Designing a minibinder for the sodium channel regulatory subunit beta-3

Our target is the sodium channel regulatory subunit beta-3 from Salmonidae: MIKQLLSSLLVFVLRVPHCHGGCAEVDSMTEAVAGESFLMVCISCKREEVQAHAKVDWHFRATGEEDYVSIFHYDHPHPNTLHEDFNDRLEWQGTMGSKDVQIGAVFIHNVTFNDTGTYGCTFQRTLFLPLDNEYITVEKEVELPVNDVSSIY

Our starting minibinder is: NEEEEEKEEKLEKIIKELKKLYKKNNVYLKFQKLYVILLYLRSYLFSKTEEGKKEKEKAKKDFFKFVEENEEEIKKYPEIYELIQEVAEILKQ

A model of the two together, with the target as the first chain:
Amino acid sequence: MIKQLLSSLLVFVLRVPHCHGGCAEVDSMTEAVAGESFLMVCISCKREEVQAHAKVDWHFRATGEEDYVSIFHYDHPHPNTLHEDFNDRLEWQGTMGSKDVQIGAVFIHNVTFNDTGTYGCTFQRTLFLPLDNEYITVEKEVELPVNDVSSIY
Amino acid sequence: NEEEEEKEEKLEKIIKELKKLYKKNNVYLKFQKLYVILLYLRSYLFSKTEEGKKEKEKAKKDFFKFVEENEEEIKKYPEIYELIQEVAEILKQ
């Protein structure tokens, strides 16, 4: 609910003619395979031609758990793994050359069945406008199932 | 400008179609990196800031490198290959 309320202040080009502060989506097109790598993707588009900074957080809620735990934080140029269950397995694949982070992609390497659950991403963006800064937060969730074999087989 | 808007709309349409084809062919695991590269292109190709232009140039370089290194695998999926060639044409303009 809170996540959708925050994102409802944002407009997507395809649904509304005006967009301020960006769009957001989380994209998971398939399921992960244990022992392989899986790329989680969180996107927050910015169309304004203004200077902006964004920070990205990833959170995880294992299947059957009630609460999210923080697993990853990106604050340019520093990626940080925040949970020991993910140590040495998370690799930032998002925006690296700019503080205006629009792509919050992270590889999960050596996926295990314990990685099954719900993943959430949060973009916290500051827009540097002539009169005042503007602060925009967007959040999205995706479910990640983990299987023994790709459904390609 | 209108030319950039047309290219941006075309790129967005290509990305949407590629998502459908990735699902249809169950190839997300094979082409995860390419998908992220396409999202970079969508986000930065027409950026006016100097930092965004650097992201643009990186994404273009990564796109052509990935396609070159993986051409035989991509060609196994003719509909995907065709759309990737359309992206290449956009980037060469």
């Amino acid at each position: 609910m809170i996540k959708q309320l925050l994102s409802s202040l944002l407009v997507f080009v395809l649904r509304v003619p005006h967009c301020h502060g960006g769009c957001a989506e989380v994209d998971s097109m398939t399921e992960a395979v244990a022992g392989e790598s899986f790329l989680m993707v969180c996107i927050s588009c910015k169309r304004e031609e203004v200077q902006a900074h964004a920070k990205v957080d990833w959170h995880f809620r294992a299947t059957g758990e009630e609460d999210y735990v923080s697993i990853f934080h990106y604050d340019h140029p520093h990626p940080n793994t925040l949970h020991e269950d993910f140590n040495d397995r998370l690799e930032w694949q998002g925006t690296m050359g700019s503080k205006d982070v629009q792509i919050g992609a992270v590889f999960i390497h050596n996926v295990t069945f314990n990685d099954t659950g719900t993943y959430g991403c949060t973009f916290q963006r500051t827009l540097f406008l002539p009169l005042d800064n503007e602060y925009i937060t967007v959040e999205k969730e995706v479910e990640l199932p983990v299987n023994d074999v790709s459904s390609i087989y | 400008n209108e030319e950039e808007e047309e290219k941006e709309e075309k790129l967005e349409k290509i990305i949407k179609e590629l998502k459908k084809l990735y699902k249809k062919n169950n190839v997300y695991l094979k082409f995860q990196k390419l998908y992220v590269i396409l999202l970079y292109l969508r986000s930065y190709l027409f950026s006016k800031t100097e930092e965004g232009k650097k992201e643009k140039e990186k994404a273009k370089k990564d796109f052509f490198k990935f396609v070159e290194e993986n051409e035989e695998e991509i060609k196994k999926y003719p509909e995907i290959y065709e759309l990737i060639q359309e992206v290449a044409e956009i980037l060469k303009q």

Every structure and outcome here comes from a model's prediction, and none from an experiment.

We begin by changing T to S at position 49, a binder loop residue with no steady hold on the target. The predicted outlook for binding is negative. The serine hydrogen-bonds to target E48, but binder Y28, L29 and Q32 lose their packing on target F38, which may outweigh the new bond. The starting design stays our baseline.

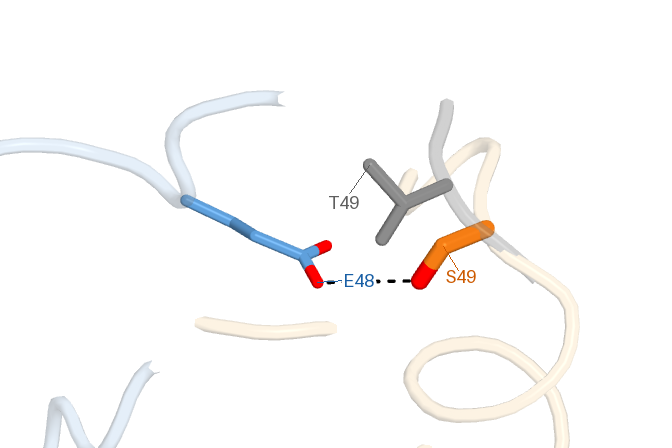
T to S at position 49 beside target E48, with the old side chain gray, the new one orange and the target blue, as in all the close-ups. Dashes in these pictures mark polar contacts in a single prediction; the text follows the consensus of the predictions, so the two can differ.

Next is N to P at position 26, where the loop asparagine hydrogen-bonds to target T30. This binder is predicted to stick about as well as the baseline. Proline only grazes target E31 and V33, and the binder shifts on the target. The bond to T30 seems dispensable, and the baseline stands.

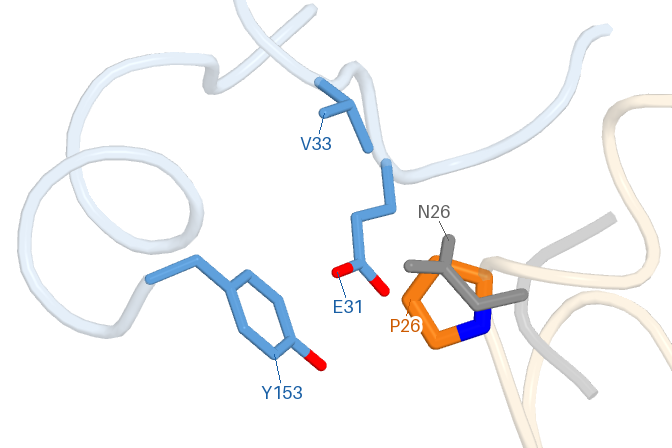
N to P at position 26, with the old binder laid onto the new pose, near target E31, V33 and Y153.

At the same T30-bonded asparagine, we try N to L at position 26. The modelled interaction is essentially unaffected. Leucine also just brushes target E31 and V33, and the pose moves again. With such different side chains tolerated, this position probably contributes little. We keep the asparagine.

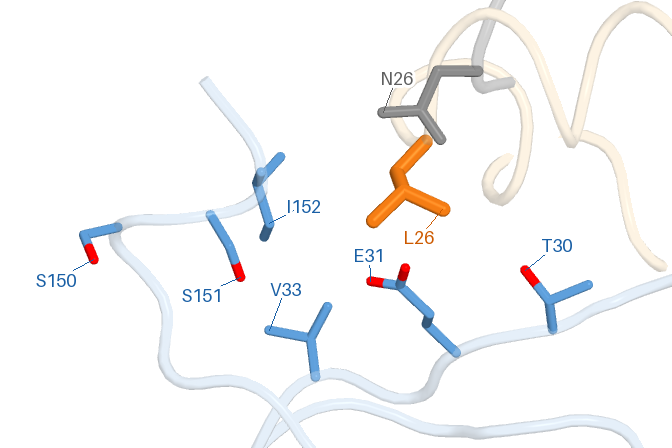
N to L at position 26, with target T30, E31, V33 and S150 to I152.

In the binder's third helix, we change E to Q at position 51, which rests against target S98. Predicted affinity shows no real departure from the baseline. Glutamine keeps that contact, suggesting the negative charge is not essential. The baseline is unchanged.

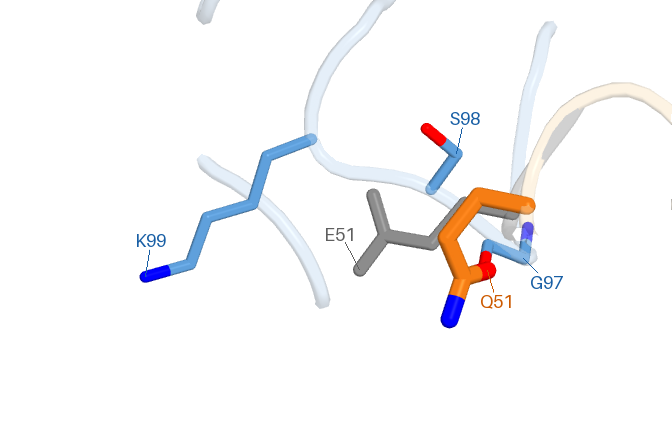
E to Q at position 51, with target G97, S98 and K99.

Now take Y to H at position 40, in the second helix. The tyrosine lies against target G94 and T95 and hydrogen-bonds to their backbone. The computed outlook is positive. Histidine bonds to the backbone of target Q93 instead and packs against G94 and I103, while binder E51 gains a bond to the backbone of target K99. The smaller ring may fit better here, offering a polar nitrogen to the loop and a flat face to the isoleucine. This becomes the baseline.

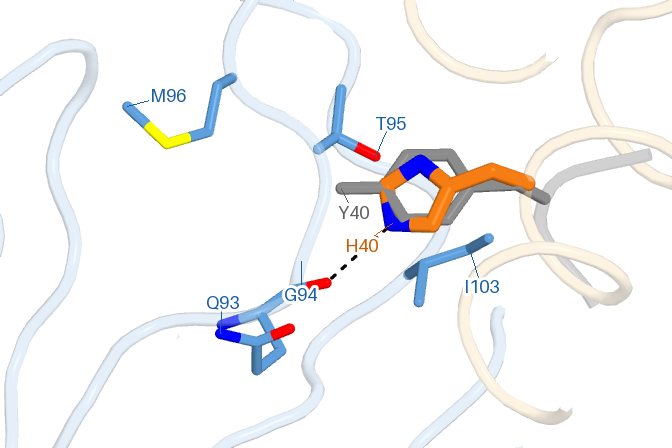
Y to H at position 40, with target Q93 to M96 and I103.

We then change K to E at position 48, a binder loop residue without a lasting target contact. The binder is predicted to stick better than the baseline. The glutamate scarcely reaches the target's own E48, so its contacts do not explain the gain. Farther off, binder L29 and Q32 now pack against target F38, and the effect may be indirect. We carry this replacement forward.

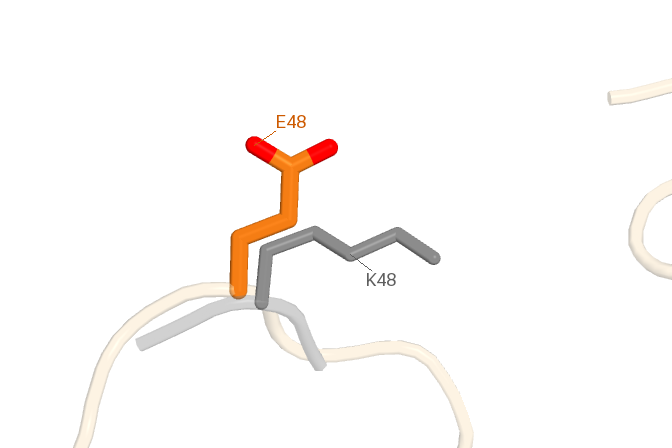
K to E at position 48, with no target residue close enough to draw.

On this baseline we revisit T to S at position 49, where the threonine now grazes target E48. The predicted interaction is about the same. Serine again hydrogen-bonds to that glutamate, but a bond at an exposed loop competes with water and may be worth little. The threonine stays.

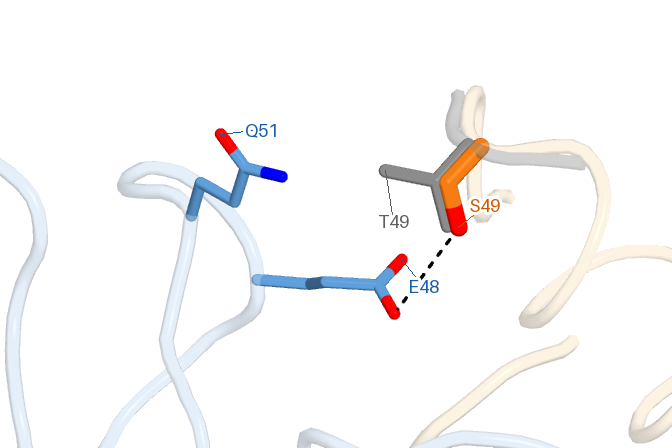
T to S at position 49, with target E48 and Q51.

Back in the second helix, we try L to N at position 39, where leucine packs against target I43. Computed affinity is level with the baseline. Asparagine still touches I43, and binder V36 gains contact with target V41, while binder Q32 loses its hold on target S37 and F107. Gains and losses may cancel, and we keep the leucine.

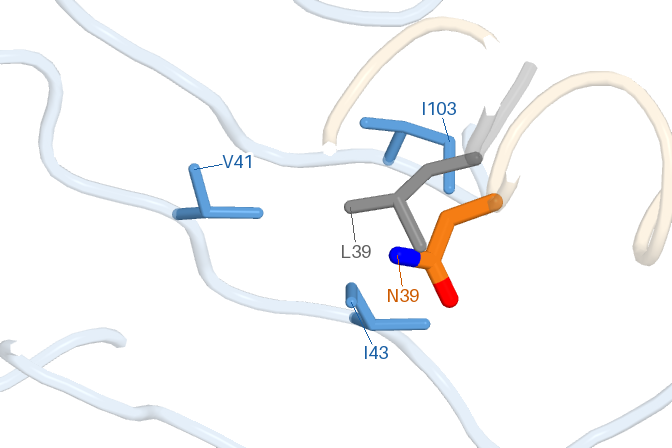
L to N at position 39, with target V41, I43 and I103.

The next variant is E to P at position 48, replacing the binder glutamate that skims target E48. The predicted outlook is neutral. Proline makes no steady contact, so the earlier gain may owe more to removing lysine than to adding a negative charge. The baseline holds.

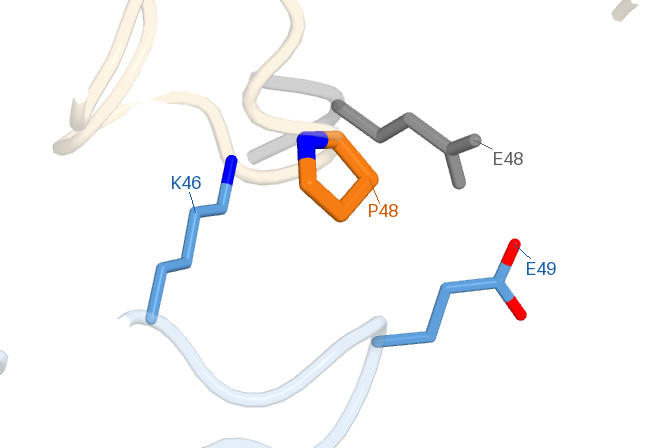
E to P at position 48, with target K46 and E49.

Consider Q to N at position 32. This second-helix glutamine hydrogen-bonds to the backbone of target S37 and L39, and packs against target F38, L39 and F107. The binder is expected to stick less well than the baseline. Asparagine retains only the F107 contact. It has the same amide on a chain one carbon shorter, and probably cannot reach the backbone groups. We keep the glutamine.

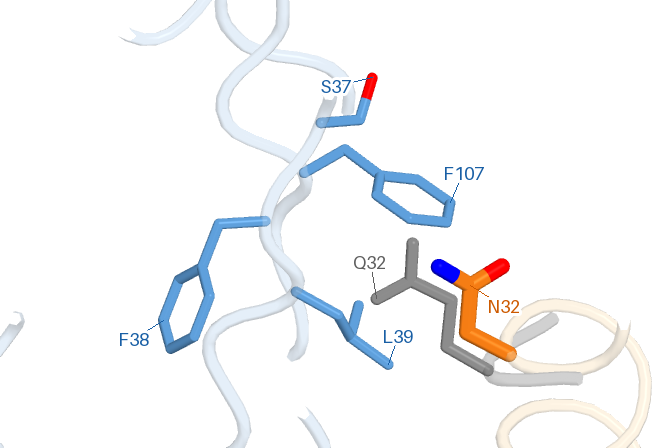
Q to N at position 32, with target S37, F38, L39 and F107.

Now three replacements come together: S to F at position 43, E to Q at position 48, and E to D at position 55. The serine touches target Q102, and binder E48 barely meets the target. Binder E55 lies against target T95 and G97 and bonds to the backbone of M96 and G97. In the model, this variant favours the interaction.

The phenylalanine spreads across target I43, Q102 and I103, plausibly burying hydrophobic surface that serine leaves open. The aspartate bonds to the backbone of target M96, G97 and S98, as suits a short carboxylate facing a loop's amide groups. The glutamine has no steady contact. We cannot credit any one replacement, and all three enter the baseline.

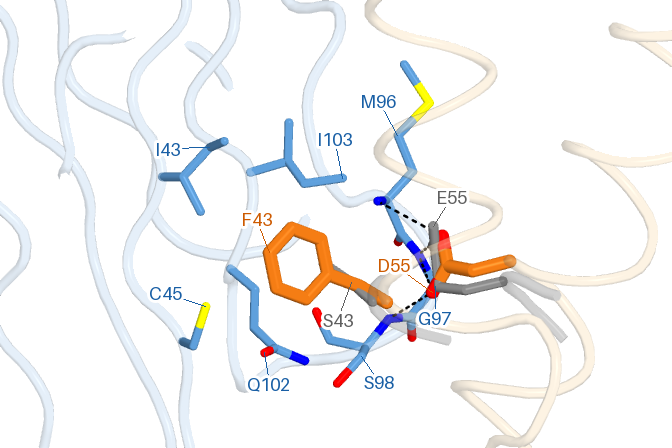
S to F at position 43 and E to D at position 55, with target I43, C45, M96 to S98, Q102 and I103.

Another variant combines Y to I at position 22, Y to V at position 35, and L to F at position 39. Binder Y22 grazes target M29, Y35 packs against target V41, and binder L39 against target I43 and I103. Predicted affinity falls far below the baseline. The new isoleucine has no steady contact, and the valine leaves V41 and only brushes target D27. The phenylalanine touches target D27, I43 and I103, while binder Q32 comes off target F38 and F107. Lost cover at 35 or crowding at 39 could be responsible, but we cannot separate the replacements. None is kept.

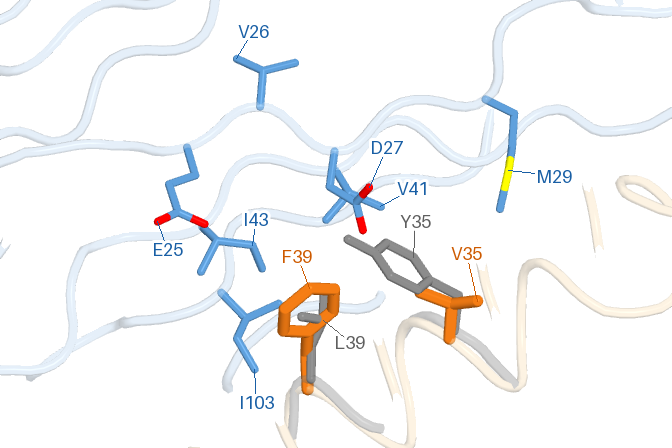
Y to V at position 35 and L to F at position 39, with target E25 to D27, M29, V41, I43 and I103.

We return to T to S at position 49, with the threonine still just touching target E48. The computed outlook is neutral. This time serine forms no lasting contact, so its bond to that glutamate appears unreliable as well as unhelpful. The baseline stays.

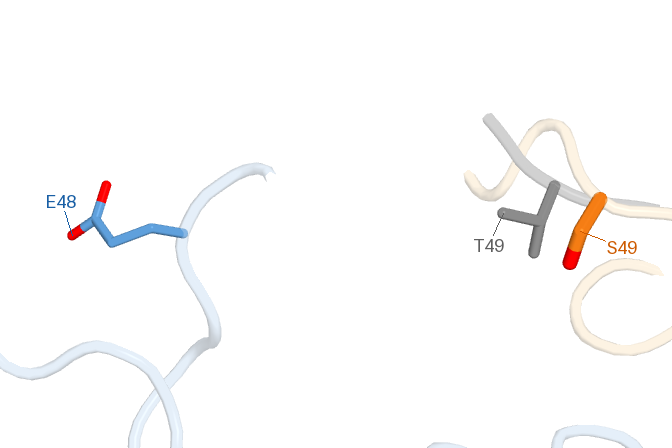
T to S at position 49, with target E48.

Next comes Q to Y at position 32, at the glutamine that bonds to the backbone of target S37 and L39 and packs against F38, L39 and F107. This binder is predicted to stick far worse than the baseline. Tyrosine holds only F107, the pose shifts, and binder Y28 loses target T30, F38 and its bond to the L39 backbone. As a shorter amide and a bulky ring both lose these bonds, the site seems to need glutamine's reach and hydrogen bonding together. Glutamine remains.

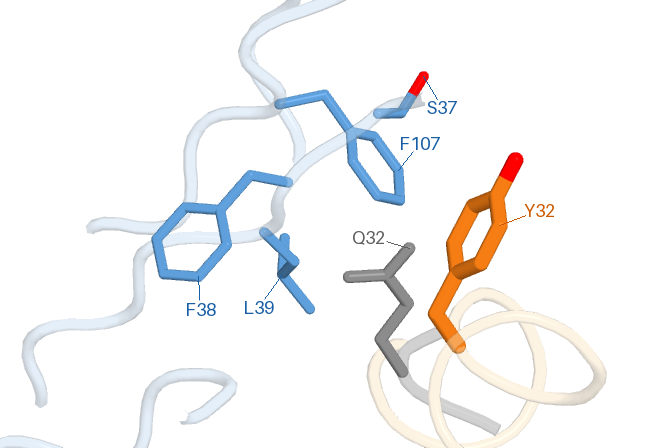
Q to Y at position 32, with target S37, F38, L39 and F107.

We try E to Y at position 51, where the glutamate leans on target S98. The modelled interaction is disfavoured. Tyrosine touches both G97 and S98 on the target, so lost contact is not the explanation. Since glutamine is tolerated, this polar loop may prefer a flexible side chain to a rigid ring. We keep the glutamate.

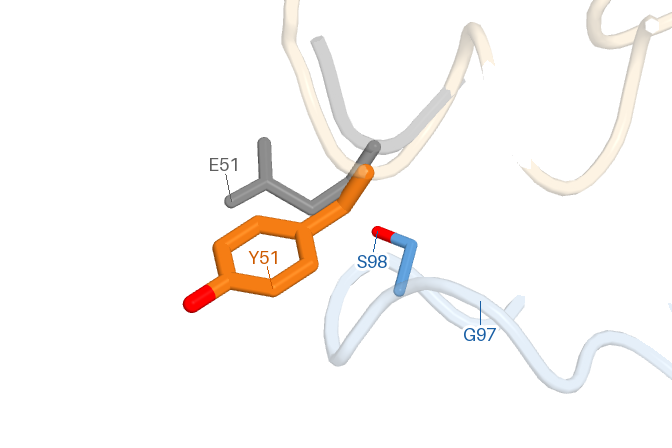
E to Y at position 51, with target G97 and S98.

Then we change Y to F at position 44, whose tyrosine both packs against and hydrogen-bonds to target T95. Predicted affinity declines from the baseline. Phenylalanine touches target T95 and S98, but has no hydroxyl to make the bond. Binder E51 also loses target S98, and binder D55 loses part of its grip on target M96 and G97. The hydroxyl probably helps position this whole loop against the binder, and the tyrosine stays.

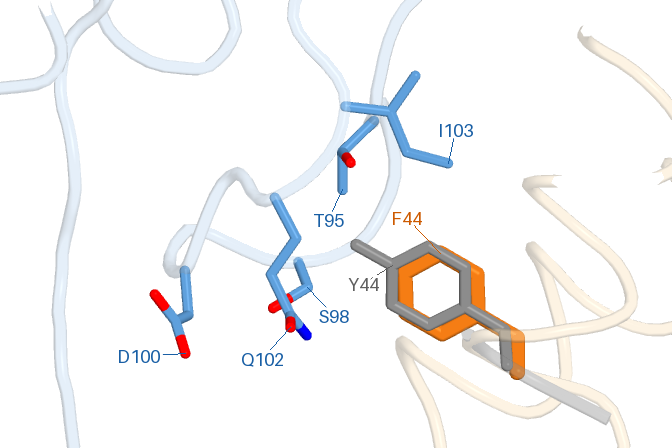
Y to F at position 44, with target T95, S98, D100, Q102 and I103.

Now we combine V to I at position 36, K to E at position 54, and F to Y at position 66. The valine packs against target L39, while the other two, in the third helix, have no steady target contact. The predicted outlook is strongly negative. The model cannot place this binder with confidence, so there are no contacts to interpret. Crowding at 36 or a disturbed binder fold is conceivable, but the cause is unresolved, and the baseline stands.

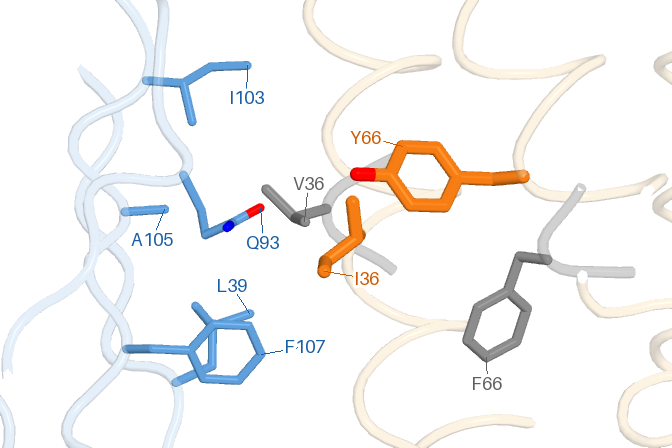
V to I at position 36 and F to Y at position 66, with target L39, Q93, I103, A105 and F107.

The best design overall carries H40, F43, Q48 and D55. It is predicted to bind far better than the start, with a confidently modelled interface.

Its sequence is: NEEEEEKEEKLEKIIKELKKLYKKNNVYLKFQKLYVILLHLRFYLFSQTEEGKKDKEKAKKDFFKFVEENEEEIKKYPEIYELIQEVAEILKQ

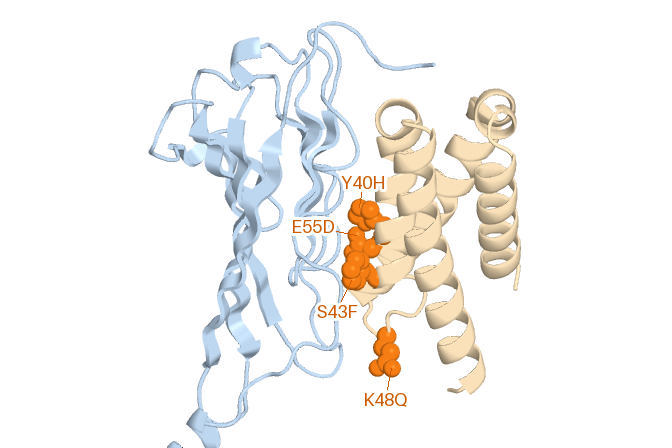
The final complex, with the target pale blue, the binder pale orange and the side chains that differ from the start as orange spheres.

So what does this target want? The predictions favour a helix laid along its strands, with polar groups placed to meet exposed backbone. Binder Q32 is the clearest case, bonding to target S37 and L39, supported by binder Y28 and L29 on target F38. Binder Y35, V36, L39 and F43 cover the hydrophobic surface of target L39, V41, I43 and I103, although position 39 also tolerates asparagine.

Along the target loop from Q93 to S98, the predictions favour a compact polar ring at binder position 40, a tyrosine with its hydroxyl at 44, and a flexible polar side chain at 51. A short carboxylate at 55 fits there too, though it and F43 are supported only as part of a combined change.

In the binder's loops, position 26 is permissive, 48 does better without lysine, and serine at 49 brings no predicted gain. The predictions argue against a shorter or aromatic side chain at 32, phenylalanine at 44, tyrosine at 51, and the combined replacements tried at 22, 35 and 39 and at 36, 54 and 66.